# Nanobody substitutions against YtxJ

The target is the bacillithiol system redox-active protein YtxJ from a Saprospirales bacterium.

Target sequence: MNRDHLPANWIKIVNESDLEDAIRISQDQPVFIFKHSTRCGISAHALYELEKWNEEYSEKVRVFFLDLLSYRPISNSIASNFKVPHQSPQLIGLMNGEAVHSISHSSINHADLNVFYRKMLPLTESH

Starting nanobody, numbered sequentially along the chain: DVQLQASGGGSVQAGGSLRLSCVASQNISDFMYVGWYRQVPGSQRERVALIVGDSISYAGSVEGRFTISRDNAKNSIYLQMNNLKPEDSAVYYCRAYEGRSYWGQGTQVTVSS

Structure prediction before any mutation:
């Protein structure tokens, strides 16, 4: 999928300041960072699955999108600073400034996204 | 393992100032971000101030009154708190993050009317 046709509510990461915004926003609400490879069929399918899932959850989570091939240094910064080994594609859940979960490859699908989102929520504070 | 030691809390009248310090046992220039949080009993910790890379941000309730800074040579993080209000009373915790969070033990700030 062409990154110029992303959902309007998604935020592109194109510099370190955008990554810093993702960290800040995650202090107050759930954040996804989605690493996407524009040359990978598995990543194209993951993008489709996340877009469909996010139609139902657009008010519940803020999605930040990273084009891996265009912004390799930022992808490396995410991996090193959050201690989440790089995968392509990869979805990282941020809560309270921390990477709390990640899923990659074919695990980025509608059913597993539901589970992933629920695991990000505090056990006693889903309201 | 990183240890953070917070200090500088105390009692002060409204309108007063305090400066909190947090000394790390290791090099703080290696952390992805550092910050100050505060907590009153029965509530969750809330973000007060963050340094993420070169960017600094504040909670709206303290903006213009509080200043976060860091001194990498002293492995220290500071919070200058000016024009203090009774609602600023809390235990203040410093935080440093690199792969996981490291928290200071907290320092009590009490602001009386």
């Amino acid at each position: 999928m062409n990154r110029d046709h992303l959902p309007a509510n998604w935020i592109k990461i194109v510099n370190e300041s955008d990554l810093e915004d993702a960290i800040r926003i995650s202090q107050d609400q759930p954040v996804f960072i989605f690493k996407h490879s524009t040359r990978c069929g598995i990543s194209a399918h993951a993008l489709y699955e996340l877009e469909k899932w996010n139609e139902e959850y657009s008010e519940k989570v803020r999605v930040f999108f990273l084009d891996l091939l265009s912004y390799r240094p930022i992808s490396n910064s995410i991996a090193s600073n959050f201690k989440v080994p790089h995968q392509s594609p990869q979805l990282i859940g941020l809560m309270n400034g921390e990477a709390v979960h990640s899923i990659s490859h074919s695990s980025i699908n509608h059913a597993d996204l539901n589970v992933f989102y629920r695991k990000m929520l505090p056990l006693t504070e889903s309201h | 393992d990183v240890q953070l030691q917070a200090s500088g809390g105390g009692s002060v009248q409204a309108g007063g100032s305090l400066r909190l310090s947090c000394v790390a046992s290791q090099n703080i220039s290696d952390f992805m971000y550092v910050g100050w949080y505060r907590q009153v009993p029965g509530s969750q910790r809330e973000r007060v101030a963050l340094i993420v890379g070169d960017s600094i941000s504040y909670a709206g309730s303290v903006e213009g009154r509080f200043t976060i800074s860091r001194d990498n040579a002293k492995n220290s993080i500071y919070l200058q708190m000016n024009n203090l209000k009774p609602e600023d009373s809390a235990v203040y915790y410093c935080r440093a993050y690199e792969g996981r969070s490291y928290w200071g033990q907290g320092t009590q700030v009490t602001v009386s009317s």

All structures and binding outcomes here are predictions from modeled target–binder complexes, not measurements.

Round 1. The binder takes Y33R in CDR1 and Y97K in CDR3, and the pair is predicted to destabilize the complex severely. In the starting design, Y33 lies against target I23 and G97 and hydrogen-bonds to the G97 backbone, while Y97 rests on target F82 and E98. The variant cannot be placed reliably on the target. Flexible cations are probably poor replacements for rings that cover partly nonpolar surface, although the two effects cannot be separated. The starting design remains the running best.

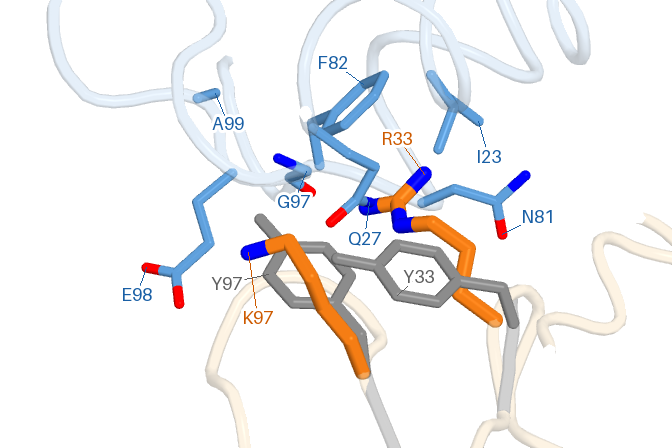
Y33R and Y97K on the earlier pose near target I23, F82, G97 and E98, with old side chains gray, new ones orange and target residues blue. Each close-up shows one of several predicted models, with close polar atoms joined by dashes; a bond that most other predictions lack is treated as absent in the text.

Round 2. M32F, in CDR1, gives a much poorer predicted binder. The methionine sits against target I23, N81 and F82, and with phenylalanine the model finds no dependable binding mode. A ring is a chemically reasonable partner for this largely hydrophobic patch, so the contacts do not explain the loss. The running best is unchanged.

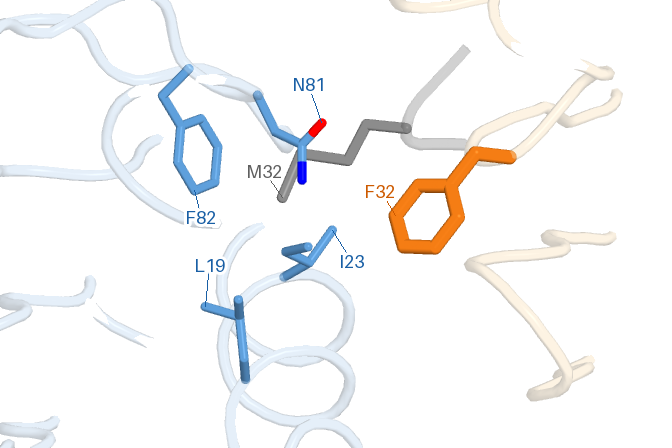
M32F overlaid on the earlier pose, beside target L19, I23, N81 and F82.

Round 3. The CDR2 substitution L50E is predicted to be highly damaging. Leucine lies against target R24 and Q27, whereas the glutamate variant has no trustworthy pose. An acid might seem a natural partner for R24, but leucine may be covering the aliphatic parts of these side chains, where a carboxylate would be costly to strip of water. L50 stays.

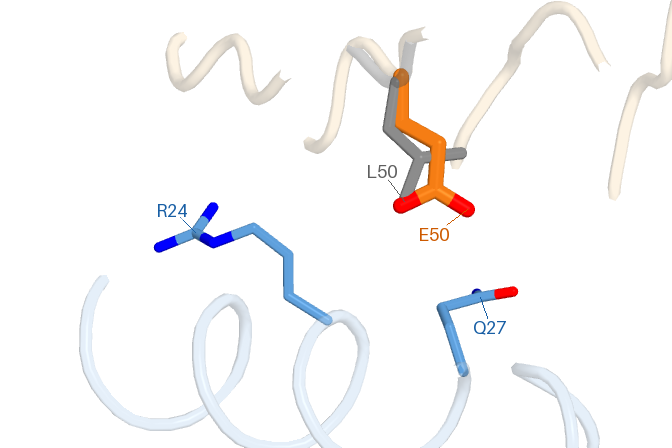
L50E overlaid on the earlier pose, with target R24 and Q27.

Round 4. V52I, also in CDR2, is predicted to stabilize the complex. Valine contacts target E20 and I23, and isoleucine keeps both while also reaching R24 on the same helix. The extra carbon plausibly fills a little more space while preserving a nonpolar, beta-branched side chain. V52I enters the running best.

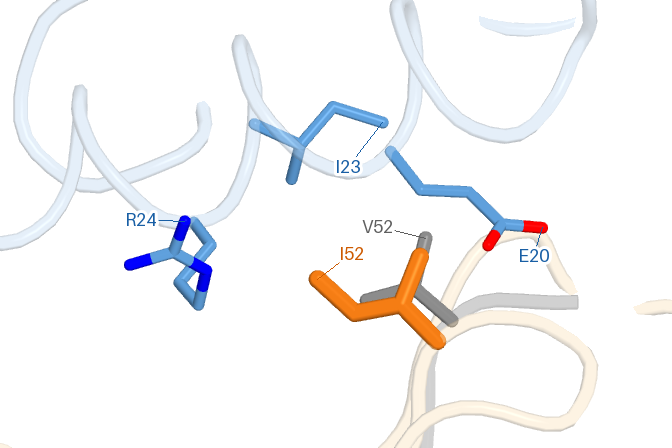
V52I with target E20, I23 and R24.

Round 5. For E98Q in the binder's CDR3, the predicted effect is positive. Binder E98 forms a salt bridge with target K83 in the starting model, but in the running best it only grazes S80, N81 and K83. Glutamine settles against target N81 and hydrogen-bonds to it. An amide can donate as well as accept hydrogen bonds, which may suit this polar helix end better than a carboxylate does. E98Q is carried forward with V52I.

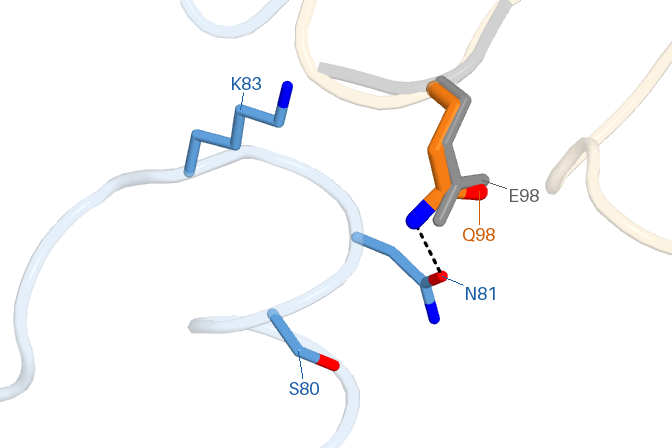
Binder E98Q with target S80, N81 and K83.

Round 6. R95H and Q98T, both in CDR3, together make a far poorer predicted binder. R95 forms a salt bridge with target E98 and a hydrogen bond to the backbone of target N96, while binder Q98 bonds to target N81. No reliable complex emerges for the variant. Histidine is shorter than arginine and mostly neutral, and threonine is shorter than glutamine, so either could leave its partners out of reach. Neither is kept.

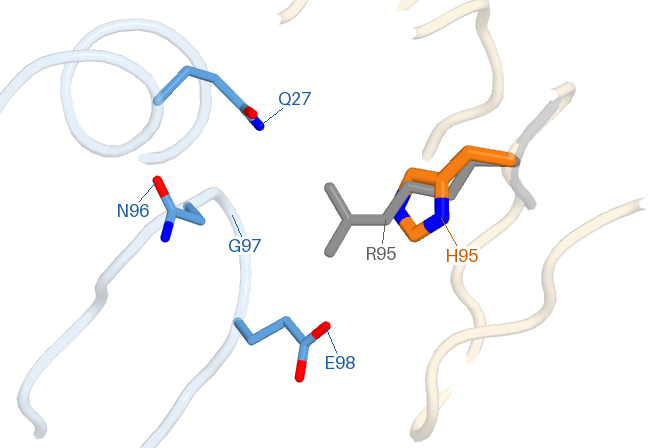
R95H overlaid on the earlier pose, near target Q27, N96, G97 and E98.

Round 7. D54E in CDR2 is predicted to be tolerated, with essentially no change. Both aspartate and glutamate make only glancing contact with target E20. The position appears to be peripheral, so lengthening the side chain at the same charge adds nothing evident. The running best retains D54.

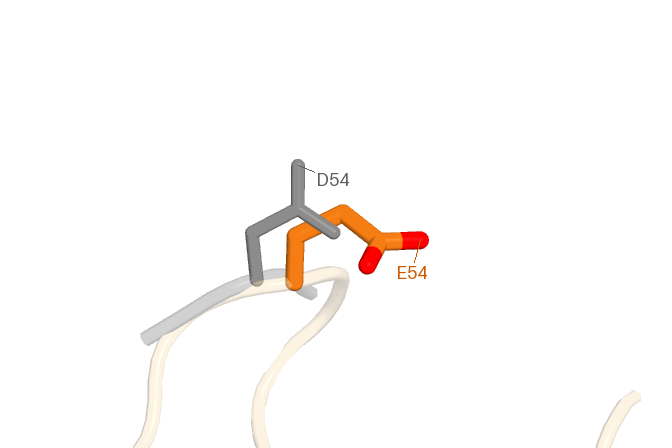
D54E, with no target residue close enough to be drawn.

Round 8. Combining Y97I and G99L in CDR3 has a strongly negative predicted effect. In the running best, Y97 covers target F82 and E98, and binder G99 makes a backbone-to-backbone hydrogen bond with target N81. The variant's placement is uncertain. Isoleucine is hydrophobic but lacks the flat ring, and leucine adds bulk where the two backbones meet. Either could be responsible, and both are dropped.

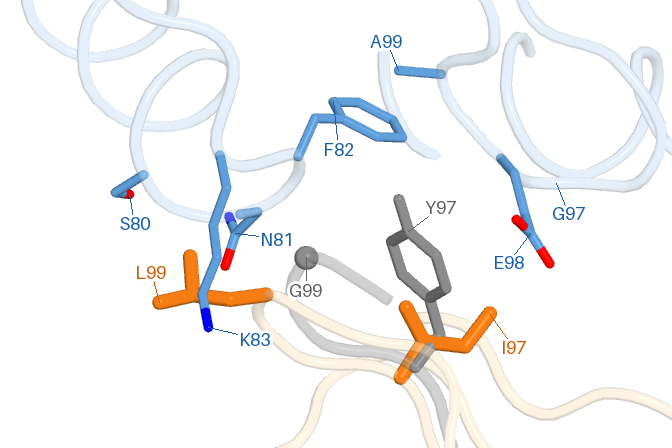
Y97I and G99L overlaid on the earlier pose, near target N81, F82, K83 and E98.

Round 9. The same binder positions take Y97Q and G99F, which are predicted to destabilize the complex greatly. Without a credible pose, neither the packing against target F82 and E98 nor the backbone bond to N81 can be confirmed. A ring at position 99 evidently does not make up for removing one at 97, and it may be harmful in itself. The running best stands.

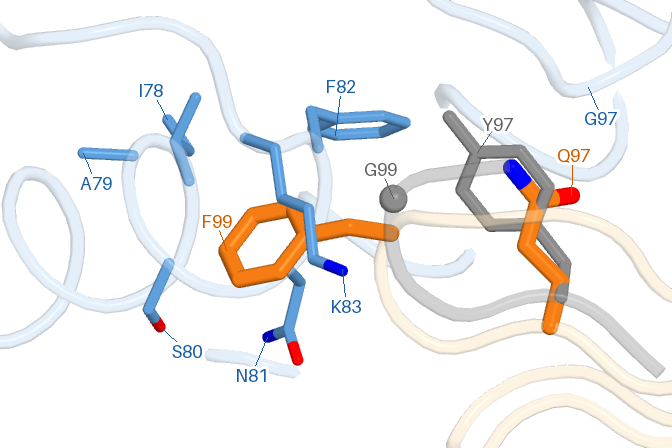
Y97Q and G99F overlaid on the earlier pose, near target S80, N81, F82, K83 and G97.

Round 10. G99L alone is predicted to be severely damaging. Glycine's backbone bond to target N81 gives way to a complex that cannot be modeled with confidence, even with binder Y97 intact. The close approach of the backbones may leave little room for a side chain, or the loop may need a conformation that glycine adopts most easily. G99L could thus account for round 8 by itself, which leaves the effect of Y97I unknown. G99 stays.

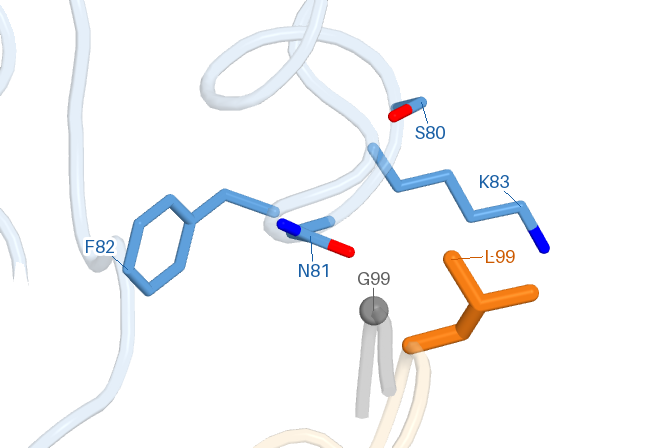
G99L with target S80, N81, F82 and K83.

Round 11. With Y33L in CDR1 and G99H in CDR3, the nanobody is a much poorer predicted binder. It has no well-defined position on the target. Leucine could in principle still touch target I23, but it lacks a hydroxyl to bond with the backbone of target G97. Histidine again puts bulk at the backbone contact with target N81, so the loss cannot be assigned to position 33. Both substitutions are discarded.

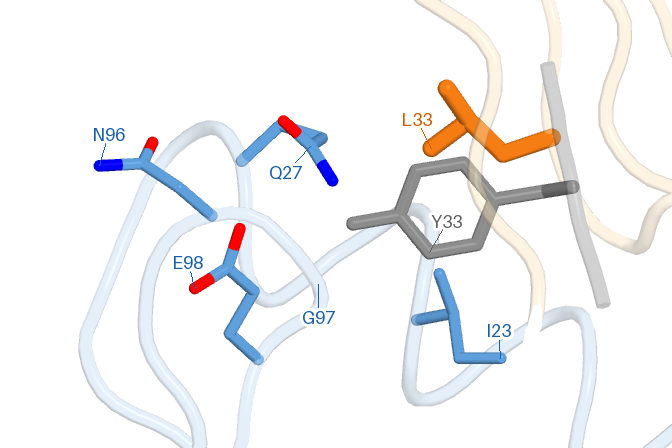
Y33L with target I23, Q27, N96, G97 and E98.

Round 12. The predicted effect of R95V in CDR3 is large and negative. Arginine reaches both the carboxylate of target E98 and the backbone of target N96. Valine's short, nonpolar side chain can make neither interaction, and the variant yields no reliable pose. Consistent with round 6, this suggests that the site favors a long, positively charged hydrogen-bond donor. R95 is retained.

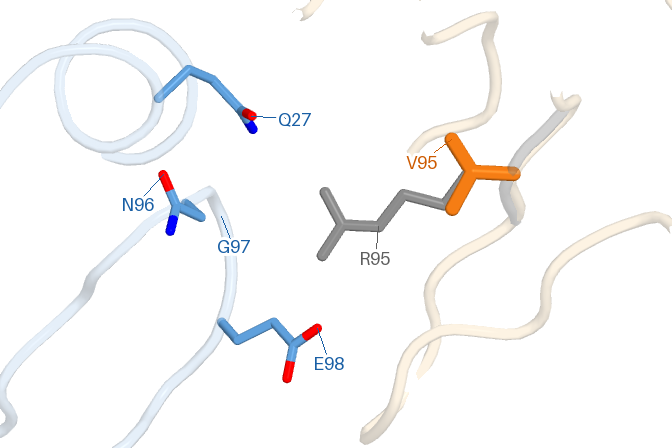
R95V overlaid on the earlier pose, near target Q27, N96, G97 and E98.

Round 13. M32F in CDR1 and S57Y in CDR2 are together predicted to be advantageous. F32 contacts target L19, I23, N81 and F82, as methionine does in the running best. Where S57 touches only target R24, Y57 lies against both E20 and R24 and hydrogen-bonds to E20. Elsewhere, binder Q98 gains a hydrogen bond to the backbone of target S80, and binder I52 loses its contact with R24. The tyrosine's longer reach is a plausible source of the gain, but S57Y is not tested alone. M32F is strongly unfavorable in round 2, in the absence of V52I, E98Q and S57Y, so its effect seems to depend on the surrounding sequence. Both substitutions join the running best.

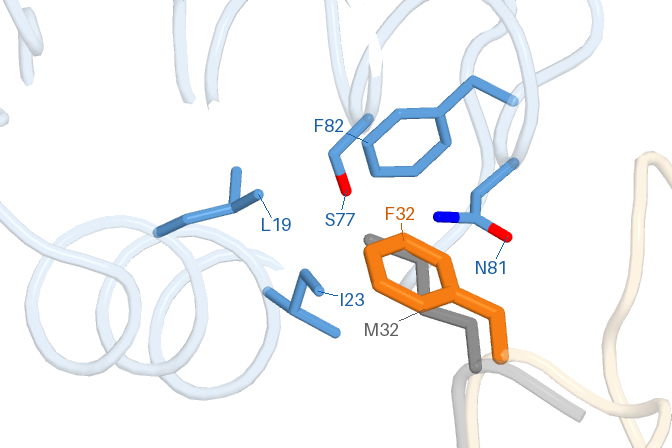
M32F with target L19, I23, S77, N81 and F82.

Round 14. Y57E in CDR2, paired with G99R in CDR3, is predicted to destabilize the complex sharply. The running best uses these positions to engage target E20, R24 and the N81 backbone, while the variant's contacts are too uncertain to read. Glutamate may be repelled by target E20, and arginine may crowd the backbone contact while bringing positive charge near target K83. Their shares of the loss are unresolved, and neither is kept.

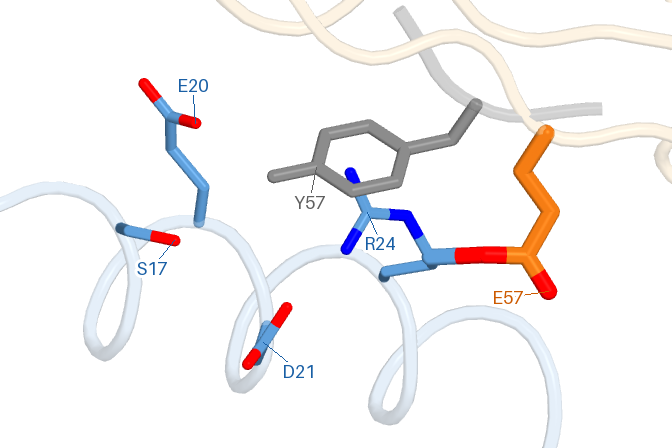
Y57E with target S17, E20, D21 and R24.

Round 15. G99A in CDR3 yields a poorer predicted binder. Alanine preserves the backbone hydrogen bond with target N81 and adds contact with K83, so the contacts alone do not explain the decline. The loss is milder than with leucine, which fits the idea that even a methyl group strains or crowds this loop and a larger group does so more. The running best keeps glycine.

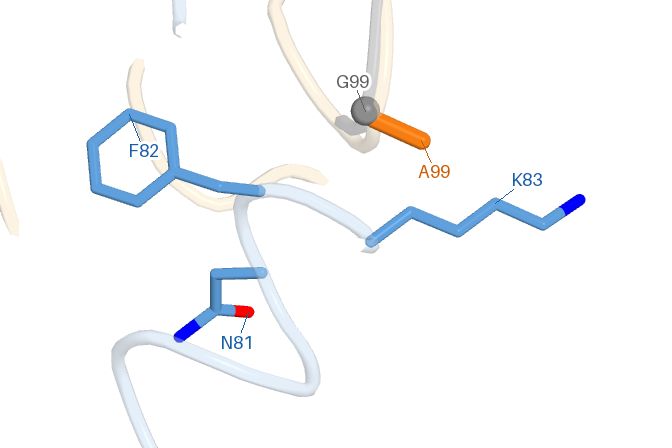
G99A with target N81, F82 and K83.

Round 16. Y57I in CDR2 is predicted to be damaging. Isoleucine still touches target R24 but gives up both the packing and the hydrogen bond with E20. Binder R95 also loses a hydrogen bond to target Q27. Because binder F32 is unchanged, this comparison supports a contribution from the tyrosine, probably through a ring that spans both helix residues and a hydroxyl that can bond to the acid. Y57 stays.

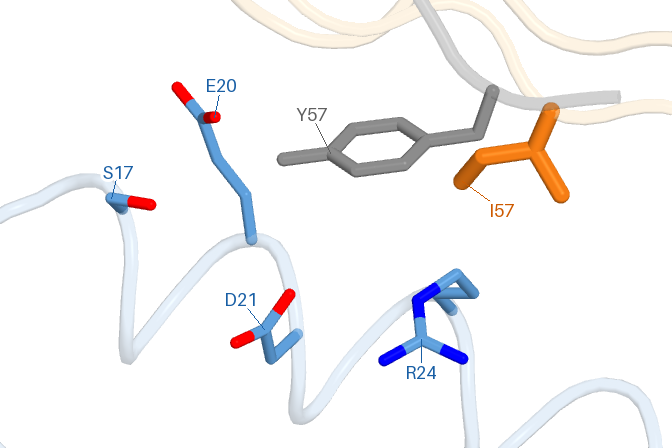
Y57I with target S17, E20, D21 and R24.

Round 17. For Y97D in CDR3, the predicted effect is strongly negative. Tyrosine rests on target F82 and E98, and the aspartate variant has no convincing bound arrangement. The likely costs are the loss of a broad surface against F82 and the arrival of negative charge beside target E98. The substitution is not carried forward.

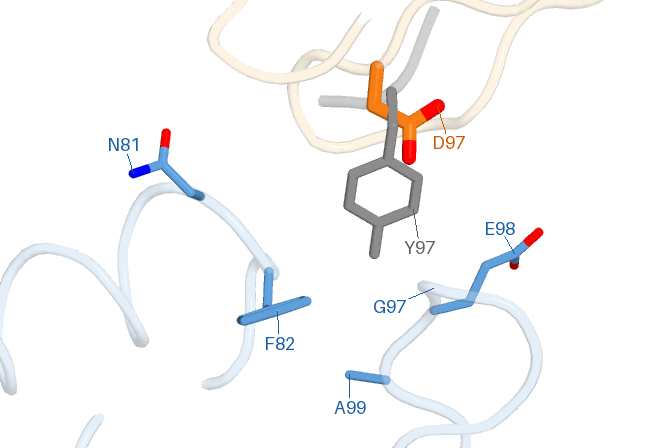
Y97D overlaid on the earlier pose, near target N81, F82, G97, E98 and A99.

The best design overall comes from round 13 and carries M32F, V52I, S57Y and E98Q. It is a far better predicted binder than the starting nanobody, and its interface is modeled with confidence.

Final sequence: DVQLQASGGGSVQAGGSLRLSCVASQNISDFFYVGWYRQVPGSQRERVALIIGDSIYYAGSVEGRFTISRDNAKNSIYLQMNNLKPEDSAVYYCRAYQGRSYWGQGTQVTVSS

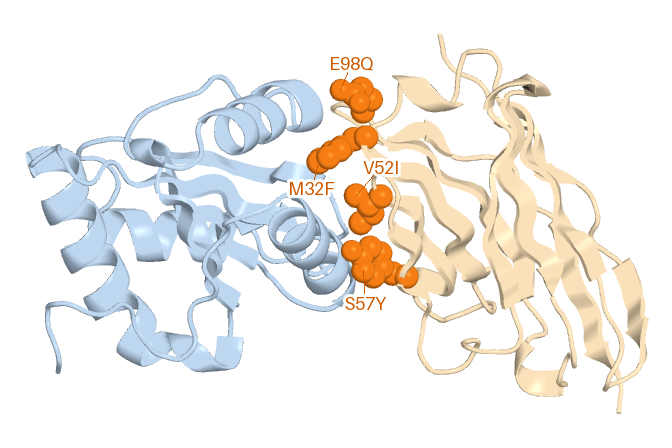
The whole final complex, with the target pale blue, the binder pale orange and the side chains that differ from the start as orange spheres.

Against this target, the predictions favor nonpolar and aromatic cover over target L19, I23 and F82, supplied by binder F32, Y33 and Y97. Y33 also bonds to the backbone of target G97, although it is only ever changed alongside another residue. Position 32 takes methionine or, in the final sequence context, phenylalanine.

Along the target helix from E20 to D28, the models prefer leucine at binder position 50, isoleucine at 52 and a tyrosine at 57 that both packs and hydrogen-bonds. Binder S55 bonds to target E20, and framework residues Y37 and R47 engage target Q27 and D28, respectively, but these three are untested. In CDR3, the favored residues are a long cation at 95 facing target E98 and the N96 backbone, a neutral amide at 98 for target S80 and N81, and glycine at 99 for the backbone bond to N81. Binder S101, also untested, adds a hydrogen bond to target E98.

The predictions argue against adding a side chain at binder position 99, shortening R95, removing the ring of Y97 or placing an acid at 50 or 97. They favor extending contact along the helix and adding hydrogen bonds while these central interactions stay intact.